# Designing a nanobody against a durum wheat Dicer dsRNA-binding fold protein

The target was the Dicer dsRNA-binding fold domain-containing protein of Triticum turgidum subsp. durum, possibly a single domain of it.

Target sequence: MTEVTNSSCFGDGDQSITNRKKLREALLRQCKELDLICHGAHWILPRYTVLPSVSDGMYHASVRLRCLDFDMSLTGGLRPTPYEAKCSAAANMILELHKKAEEQEE

Starting nanobody, numbered sequentially along its chain: QVQLVEYGGGSVQAGGYLRLSCVASGSLSRFLIVGWYRQAPGKERELVASIFGLSIPKYADSVKGRFTISRDNAKNTVYLQMNSLKPEDTAVYYCAATRFFRNRKTYWGQGTQVTVSS

Structure prediction before any mutation:
């Protein structure tokens, strides 16, 4: 049953679920964005390693990005699925690329 | 090499809106940062908005909440939606695209005038 509640009783469960779906979808786009950045720049595509967390059924991933200017590996956060863990690592790599670009602008 | 051409400038009353477009003659996907700058008479050119990659925007404080930048690499185009325009937004607006990292270079358009009257 889709939960539909009146505002007078409880917070809307559909609103909370919708917000979590939006955040998850934004995270999942980070893997695609990193691939597109690498493809546009003619870099080797990112390489991922995904490992399960021993204690909680979660996953974490690392991503390596290697090109002429740098060779970096970063780890993402714990996520419920392997693919979300990959995209968390990709998000961190995108932020690091942004930081390096700002440092080079001089 | 790439050429950038701005469209959509013009005159508008305060509180109005304009949408600028910047069309690139070559592939925009090689440019990690694309953006818009503006220059009013007697002032230095200043950043208005930029986008890193496909999804990380940056805005000058003076335009936050009013302007929205986007890029469409398939169309080789960068957009600037300008809402709630003020006379202080009057300037020549320039498109810019920057390639990183080795051999960093910024390409500039010729500019388009935006005039906001009271």
């Amino acid at each position: 049953m889709t939960e539909v509640t009146n505002s007078s009783c409880f917070g809307d469960g559909d609103q909370s679920i919708t917000n979590r779906k939006k955040l998850r979808e934004a995270l999942l786009r980070q893997c695609k964005e990193l691939d597109l950045i690498c493809h546009g720049a003619h870099w080797i595509l990112p390489r991922y390693t995904v490992l399960p967390s021993v204690s909680d059924g979660m996953y974490h991933a690392s991503v390596r990005l290697r090109c002429l200017d740098f060779d970096m590996s970063l780890t993402g956060g714990l996520r419920p699925t392997p693919y979300e863990a990959k995209c968390s690592a990709a998000a961190n790599m995108i932020l690091e690329l942004h930081k390096k670009a700002e440092e080079q602008e001089e | 090499q790439v050429q950038l051409v701005e469209y959509g400038g013009g005159s508008v009353q305060a509180g109005g809106y304009l949408r600028l477009s910047c069309v690139a003659s070559g592939s925009l996907s090689r440019f990690l940062i694309v953006g818009w700058y503006r220059q009013a008479p007697g002032k230095e050119r200043e950043l208005v908005a930029s986008i890193f990659g496909l999804s990380i925007p940056k805005y000058a404080d003076s335009v936050k909440g009013r302007f929205t930048i986007s890029r469409d690499n398939a169309k080789n185009t960068v957009y600037l939606q300008m809402n709630s325009l003020k006379p202080e937004d009057t300037a020549v607006y320039y498109c810019a695209a920057t390639r990183f990292f080795r051999n960093r270079k910024t390409y500039w358009g010729q500019g388009t005038q935006v005039t906001v009257s009271s």

Every structure and binding outcome here is a prediction from a modeled interface, not a measurement.

## 1. Phe52Ile and Arg102Gln

There was reason to expect that Phe52Ile with Arg102Gln made binding much weaker than at the start. The binder's Phe52, in CDR2, had packed against the target's Ile94, Leu97 and His98, while its Arg102, in CDR3, had formed a salt bridge and a backbone hydrogen bond with target Asp69. The mutations removed a ring and a charge, and either loss could explain why the variant found no reliable pose.

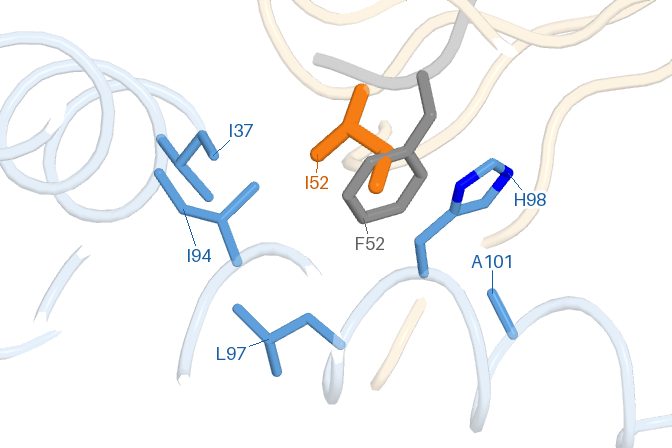
Phe52Ile near target Ile94, Leu97 and His98, with the old side chain gray, the new one orange and target residues blue. Here and below, any dashes link polar atoms that lie close in one sampled model; the text counts only contacts that most of the models share.

## 2. Arg30Lys and Phe101Leu

Arg30Lys with Phe101Leu was likely a setback. The binder's Arg30, in CDR1, had only grazed the target, but its Phe101, in CDR3, had nestled among target Trp43, Asp69, Phe70, Leu97, Lys100, Ala101 and Gln104. No dependable pose emerged, perhaps because leucine could not fill the space of the ring.

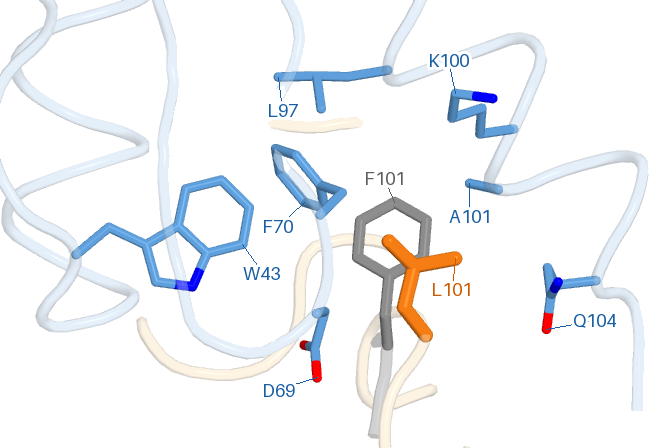
Phe101Leu near target Trp43, Phe70 and Leu97.

## 3. Leu54Ala and Phe101Val

The Leu54Ala, Phe101Val variant looked, in prediction, like a worse binder than the running best. The binder's Leu54, in CDR2, had packed on target Glu33 and hydrogen-bonded to it through the backbone. Both mutations shortened hydrophobic side chains, plausibly leaving too little surface to bury, and the model could not place the variant with confidence.

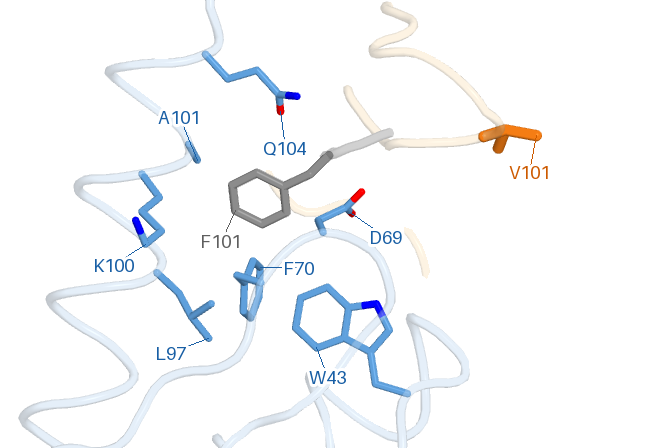
Phe101Val, laid onto the earlier design's pose, near target Trp43, Phe70 and Leu97.

## 4. Arg30Ser and Ile33Arg

For the Arg30Ser, Ile33Arg variant, predicted affinity improved greatly, and it became the running best. In CDR1, Ser30 brushed target Gly40, much as the arginine had. The binder's Ile33 had scarcely reached target Ala101, whereas Arg33 formed a salt bridge with target Glu105. That new charge pair was the likelier source of the gain, though the mutations were not tested separately.

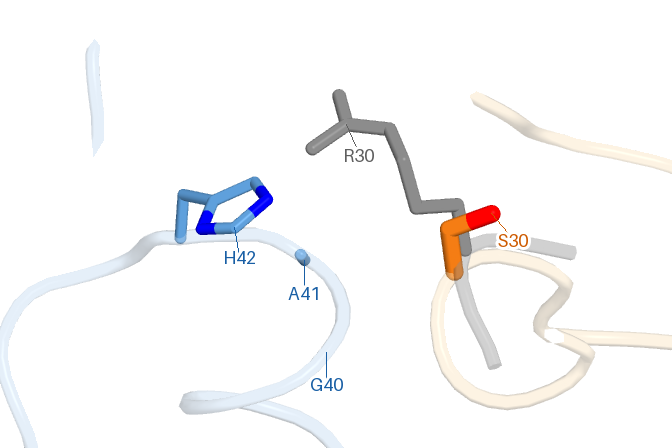
Arg30Ser near target Gly40, Ala41 and His42.

## 5. Leu54Lys and Phe100Leu

There was reason to expect that Leu54Lys with Phe100Leu weakened binding sharply. The binder's Lys54 kept the backbone hydrogen bond to target Glu33 but lost the packing and made no salt bridge there. In CDR3, Phe100 had covered target Ala101 and Glu105, while leucine reached only Glu105. Salt bridges to target Glu102 appeared as others to Asp69 and Glu105 vanished, and apparently did not make up for the losses.

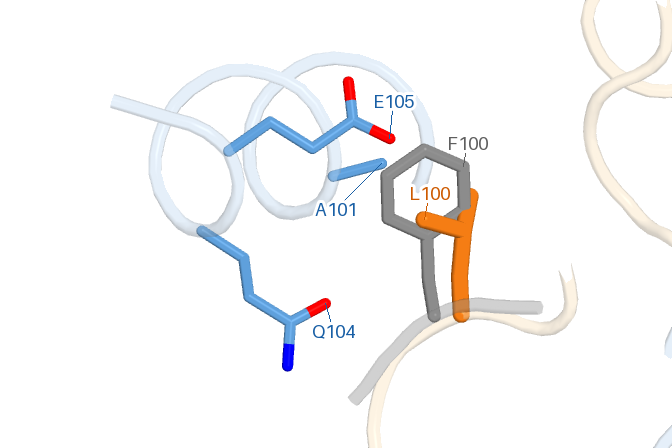
Phe100Leu near target Ala101, Gln104 and Glu105.

## 6. Leu32Phe and Ile56Tyr

Leu32Phe with Ile56Tyr was likely a major setback. The binder's Phe32, in CDR1, extended the leucine's packing on target Ile37 to Ala41 and Trp43. In CDR2, Tyr56 kept the isoleucine's contact with target Ile94 but traded His98 for Leu95. The contacts did not readily explain the decline, although one of the rings may have been too bulky.

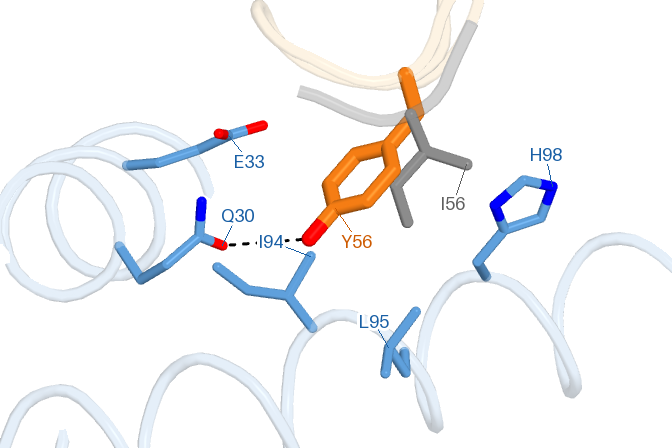
Ile56Tyr near target Ile94, Leu95 and His98.

## 7. Leu32Ile and Gly53Thr

The Leu32Ile, Gly53Thr variant looked like a far worse binder than the running best in the model. The binder's Ile32 drew back from target Ile37. In CDR2, Thr53 packed on target Glu33 and Ile37 and hydrogen-bonded to Glu33, where glycine had hardly made contact. A side chain here may have shifted the binder, since its distant Arg102 lost bonds to target Leu68 and Asp69.

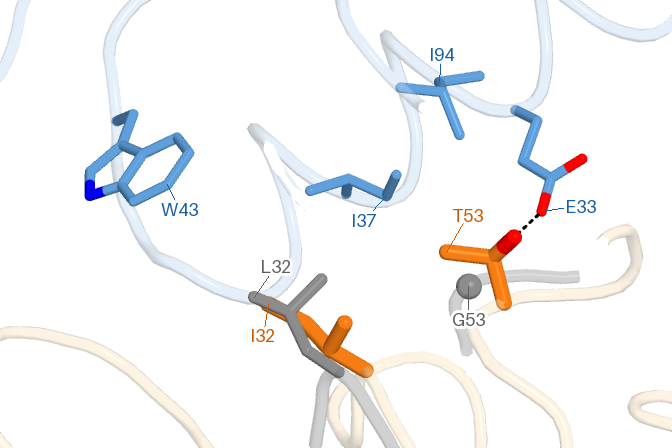
Gly53Thr and Leu32Ile near target Glu33, Ile37 and Trp43.

## 8. Leu54His and Phe100Gln

For the Leu54His, Phe100Gln variant, predicted affinity declined. The binder's His54 added a hydrogen bond to target Glu33, but neighboring Ser55 lost one. Its Gln100 still packed on target Ala101 and hydrogen-bonded to Glu105 instead of packing on it, while its Arg102 lost the salt bridge to target Asp69. Polar groups must shed water to pair up, so the new bonds may have brought little net gain.

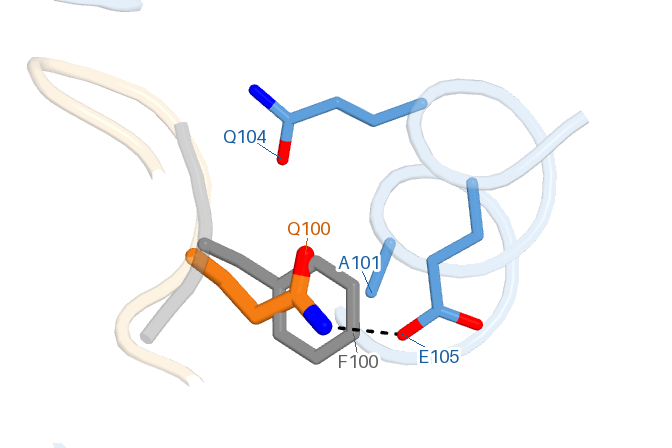
Phe100Gln near target Ala101, Gln104 and Glu105.

## 9. Ser30Tyr and Ser55Thr

There was reason to expect that Ser30Tyr with Ser55Thr made binding weaker. The binder's Tyr30 rested more fully on target Gly40. In CDR2, however, Ser55 had hydrogen-bonded to target Glu33 through both backbone and side chain, and threonine merely skimmed Gln30 and Glu33. Its extra methyl group may have spoiled that close fit.

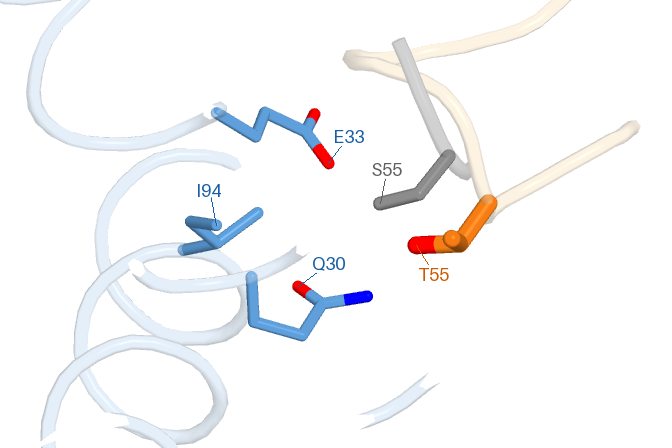
Ser55Thr near target Gln30, Glu33 and Ile94.

## 10. Pro57Thr and Thr98Asp

Pro57Thr with Thr98Asp was likely an improvement, and both were carried forward. Neither binder position, 57 in CDR2 or 98 in CDR3, touched the target consistently before or after, and the binder's Arg104 actually lost contacts with target Gln104 and Glu105. The contacts did not explain the gain; an effect on loop shape was one possibility.

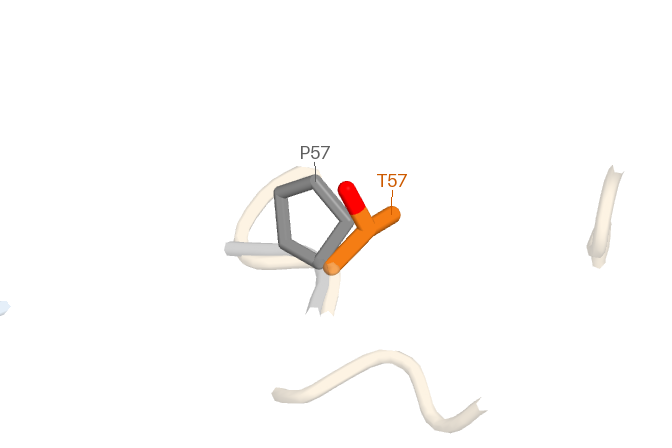
Pro57Thr, with no target residue close enough to be drawn.

## 11. Ser29Asp and Phe101Leu

The Ser29Asp, Phe101Leu variant looked like a much worse binder than the running best in prediction. In CDR1, Asp29 grazed target Gly40 just as serine had. The binder's Leu101 still reached target Trp43, Asp69 and Phe70, but lost the packing on helical Leu97, Lys100 and Ala101 and the backbone hydrogen bond to Gln104. The ring seemed necessary to span both sides of this site.

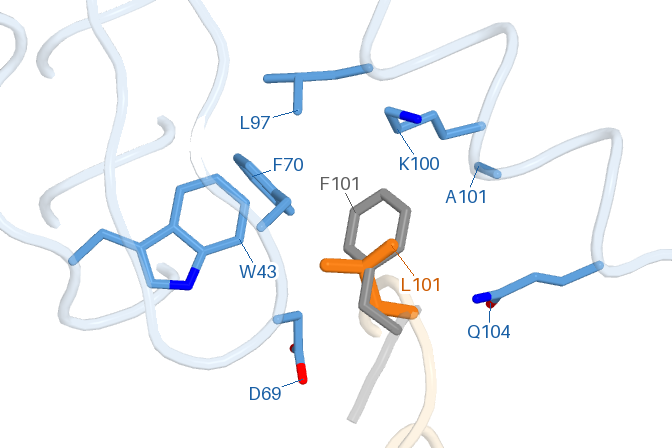
Phe101Leu near target Trp43, Phe70, Leu97 and Lys100.

## 12. Leu32Ile and Leu54Tyr

For the Leu32Ile, Leu54Tyr variant, predicted affinity improved, giving a new running best. The binder's Ile32 packed on target Ile37, as leucine had. Its Tyr54 gave up the backbone hydrogen bond to target Glu33 but lay across Glu33, Leu36 and Ile37. Nearby, binder Ser55 gained a hydrogen bond to target Gln30, and binder Ile56 reached target Leu95. Broader coverage of the helix by tyrosine was a plausible cause, though it was not isolated.

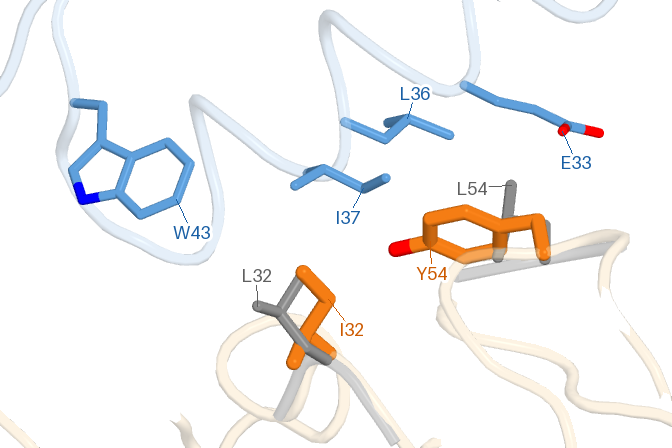
Leu54Tyr and Leu32Ile near target Glu33, Leu36 and Ile37.

## 13. Ser29Gln and Phe100Lys

There was reason to expect that Ser29Gln with Phe100Lys made binding much weaker. The binder's Gln29 gained a hydrogen bond to the backbone of target Leu36, and its Lys100 stayed on target Ala101 while exchanging packing on Glu105 for a salt bridge. Binder Ser55 lost its bond to target Gln30. Together with steps 5 and 8, this suggested that binder position 100 favored a flat ring, even beside an acid.

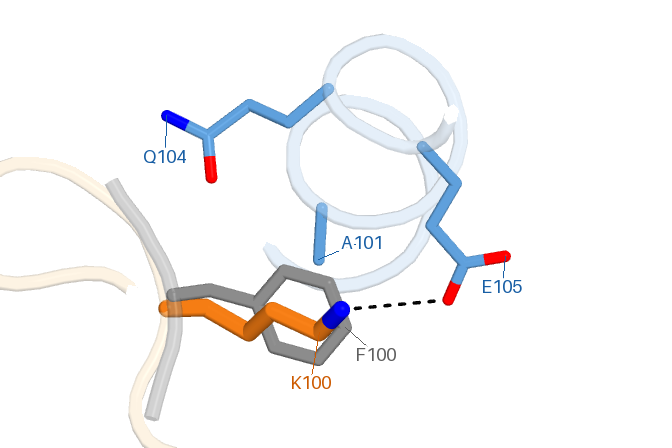
Phe100Lys near target Ala101, Gln104 and Glu105.

## 14. Ser30Gly and Ser55Phe

Ser30Gly with Ser55Phe was likely a large setback. The binder's Gly30 remained at the fringe, by target Gly40. Its Phe55 packed on target Glu33 but could not reproduce the serine's hydrogen bonds to Gln30 and Glu33, and neighboring Tyr54 came away from target Ile37. As with threonine, a larger side chain seemed unsuited to this polar spot.

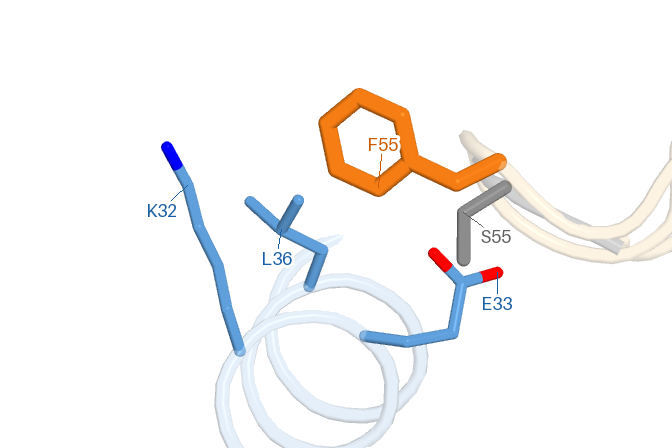
Ser55Phe, with the old binder laid onto the new pose, near target Lys32, Glu33 and Leu36.

## 15. Ile56Tyr and Arg104Ser

The Ile56Tyr, Arg104Ser variant looked like a far worse binder than the running best in the model. The binder's Ile56 had packed on target Ile94, Leu95 and His98, whereas tyrosine held only Leu95. In CDR3, Arg104 had lain against target Gln104 and Glu105 and hydrogen-bonded to the Gln104 backbone, while the short serine made no lasting contact. Either loss could have contributed.

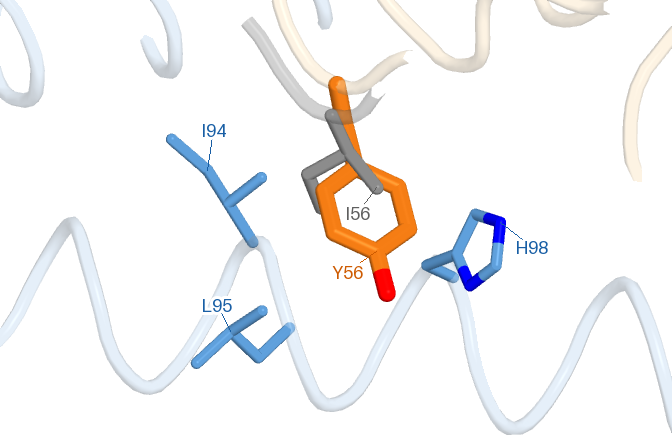
Ile56Tyr near target Ile94, Leu95 and His98.

## 16. Phe52Leu and Phe101Val

For the Phe52Leu, Phe101Val variant, predicted affinity declined steeply. The binder's Phe52 and Phe101 had both packed on target Leu97 and Ala101. With smaller aliphatic side chains in their place, no convincing pose was found, consistent with these rings forming the hydrophobic core of the interface.

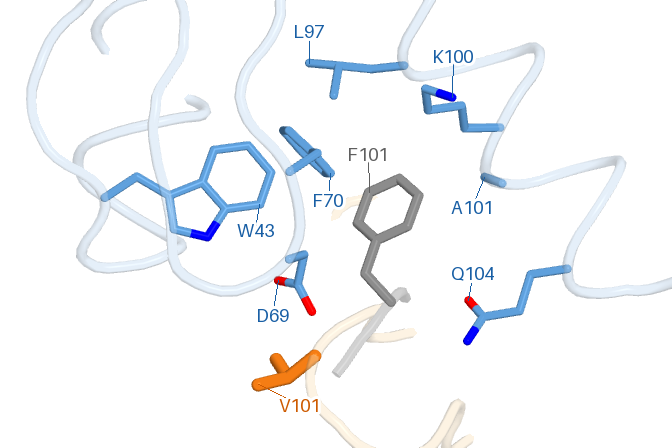
Phe101Val, laid onto the earlier design's pose, near target Trp43, Leu97 and Ala101.

## 17. Phe101Leu and Arg102Tyr

There was reason to expect that Phe101Leu with Arg102Tyr weakened binding greatly. The binder's Leu101 left the ring's site and only brushed target Gln104. Its Tyr102 packed on target Asp69, without the arginine's backbone hydrogen bond there or its packing on Leu68. CDR3 seemed to have slipped, moving binder Phe100 onto target Trp43 and binder Asp98 near the like-charged target Glu105.

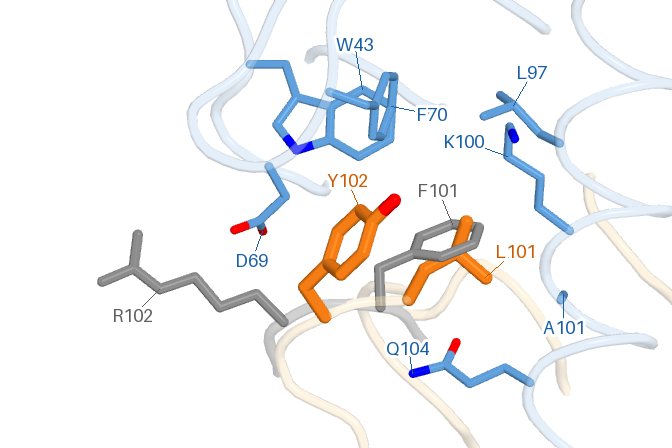
Phe101Leu and Arg102Tyr near target Trp43, Asp69, Phe70 and Gln104.

## 18. Phe52Tyr and Phe101Pro

Phe52Tyr with Phe101Pro was likely a severe setback, and no trustworthy pose emerged. Tyrosine added a hydroxyl to the binder ring that had faced target Leu97, His98 and Ala101. Proline removed both the ring and the backbone NH at binder position 101. That alone might have sufficed, so the effect of Tyr52 remained unclear.

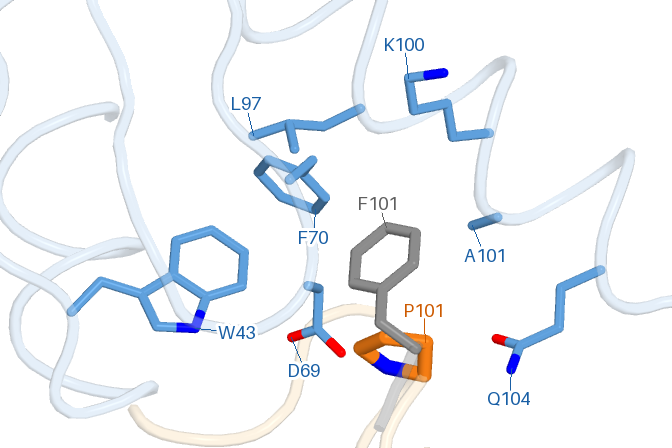
Phe101Pro, laid onto the earlier design's pose, near target Trp43, Phe70 and Gln104.

## 19. Ile56Pro and Lys105Arg

The Ile56Pro, Lys105Arg variant looked, in prediction, like a much worse binder than the running best, and its placement was uncertain. The binder's Lys105, in CDR3, had made no steady contact, and arginine preserved its charge. Proline was the likelier cause, since it could have distorted CDR2 and removed the packing on target Ile94, Leu95 and His98.

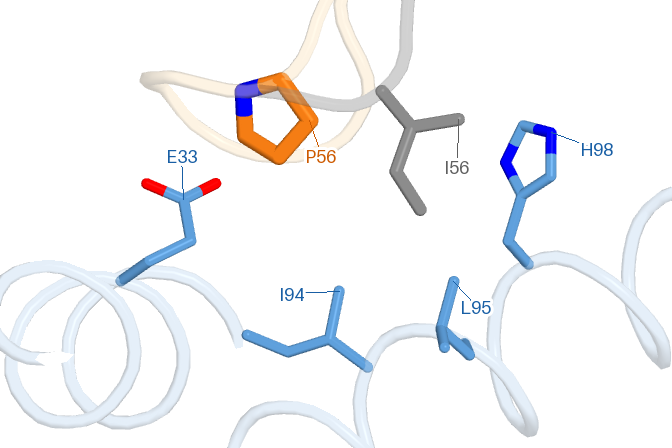
Ile56Pro near target Ile94, Leu95 and His98.

## What the target wanted from a binder

The best design came from step 12 and carried Arg30Ser, Leu32Ile, Ile33Arg, Leu54Tyr, Pro57Thr and Thr98Asp. It had a confidently modeled interface and was predicted to bind far better than the start.

Final sequence: QVQLVEYGGGSVQAGGYLRLSCVASGSLSSFIRVGWYRQAPGKERELVASIFGYSITKYADSVKGRFTISRDNAKNTVYLQMNSLKPEDTAVYYCAADRFFRNRKTYWGQGTQVTVSS

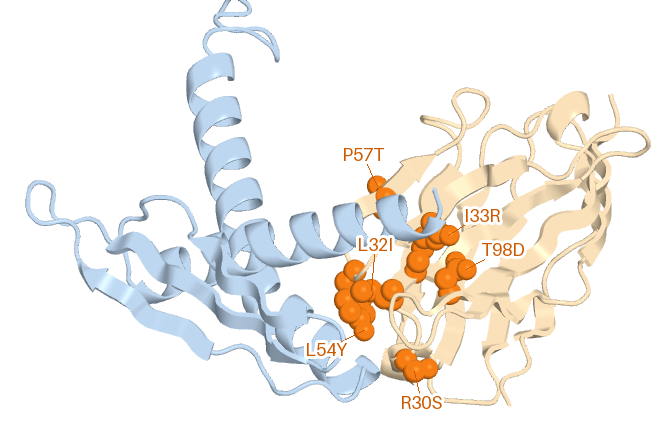
The final complex, with the target pale blue, the binder pale orange and side chains that differ from the start as orange spheres.

The predictions favored phenylalanine at binder positions 52, 100 and 101, along the target helix from Leu97 to Glu105, with Phe101 also reaching target Trp43 and Phe70. They favored aliphatic side chains at binder positions 32 and 56, against target Ile37 and Ile94 respectively, and tyrosine at 54, across target Glu33, Leu36 and Ile37.

Around this core, they favored a small serine at binder position 55, bonding to target Gln30 and Glu33, and arginines at 33, 102 and 104, facing target Glu105, Asp69 and Gln104 respectively.

They argued against replacing the phenylalanines, enlarging binder Gly53 or Ser55, putting tyrosine or proline at 56, and trading packing for new polar contacts. Because mutations came in pairs, each of these preferences remained an inference, best supported for the binder's Phe101.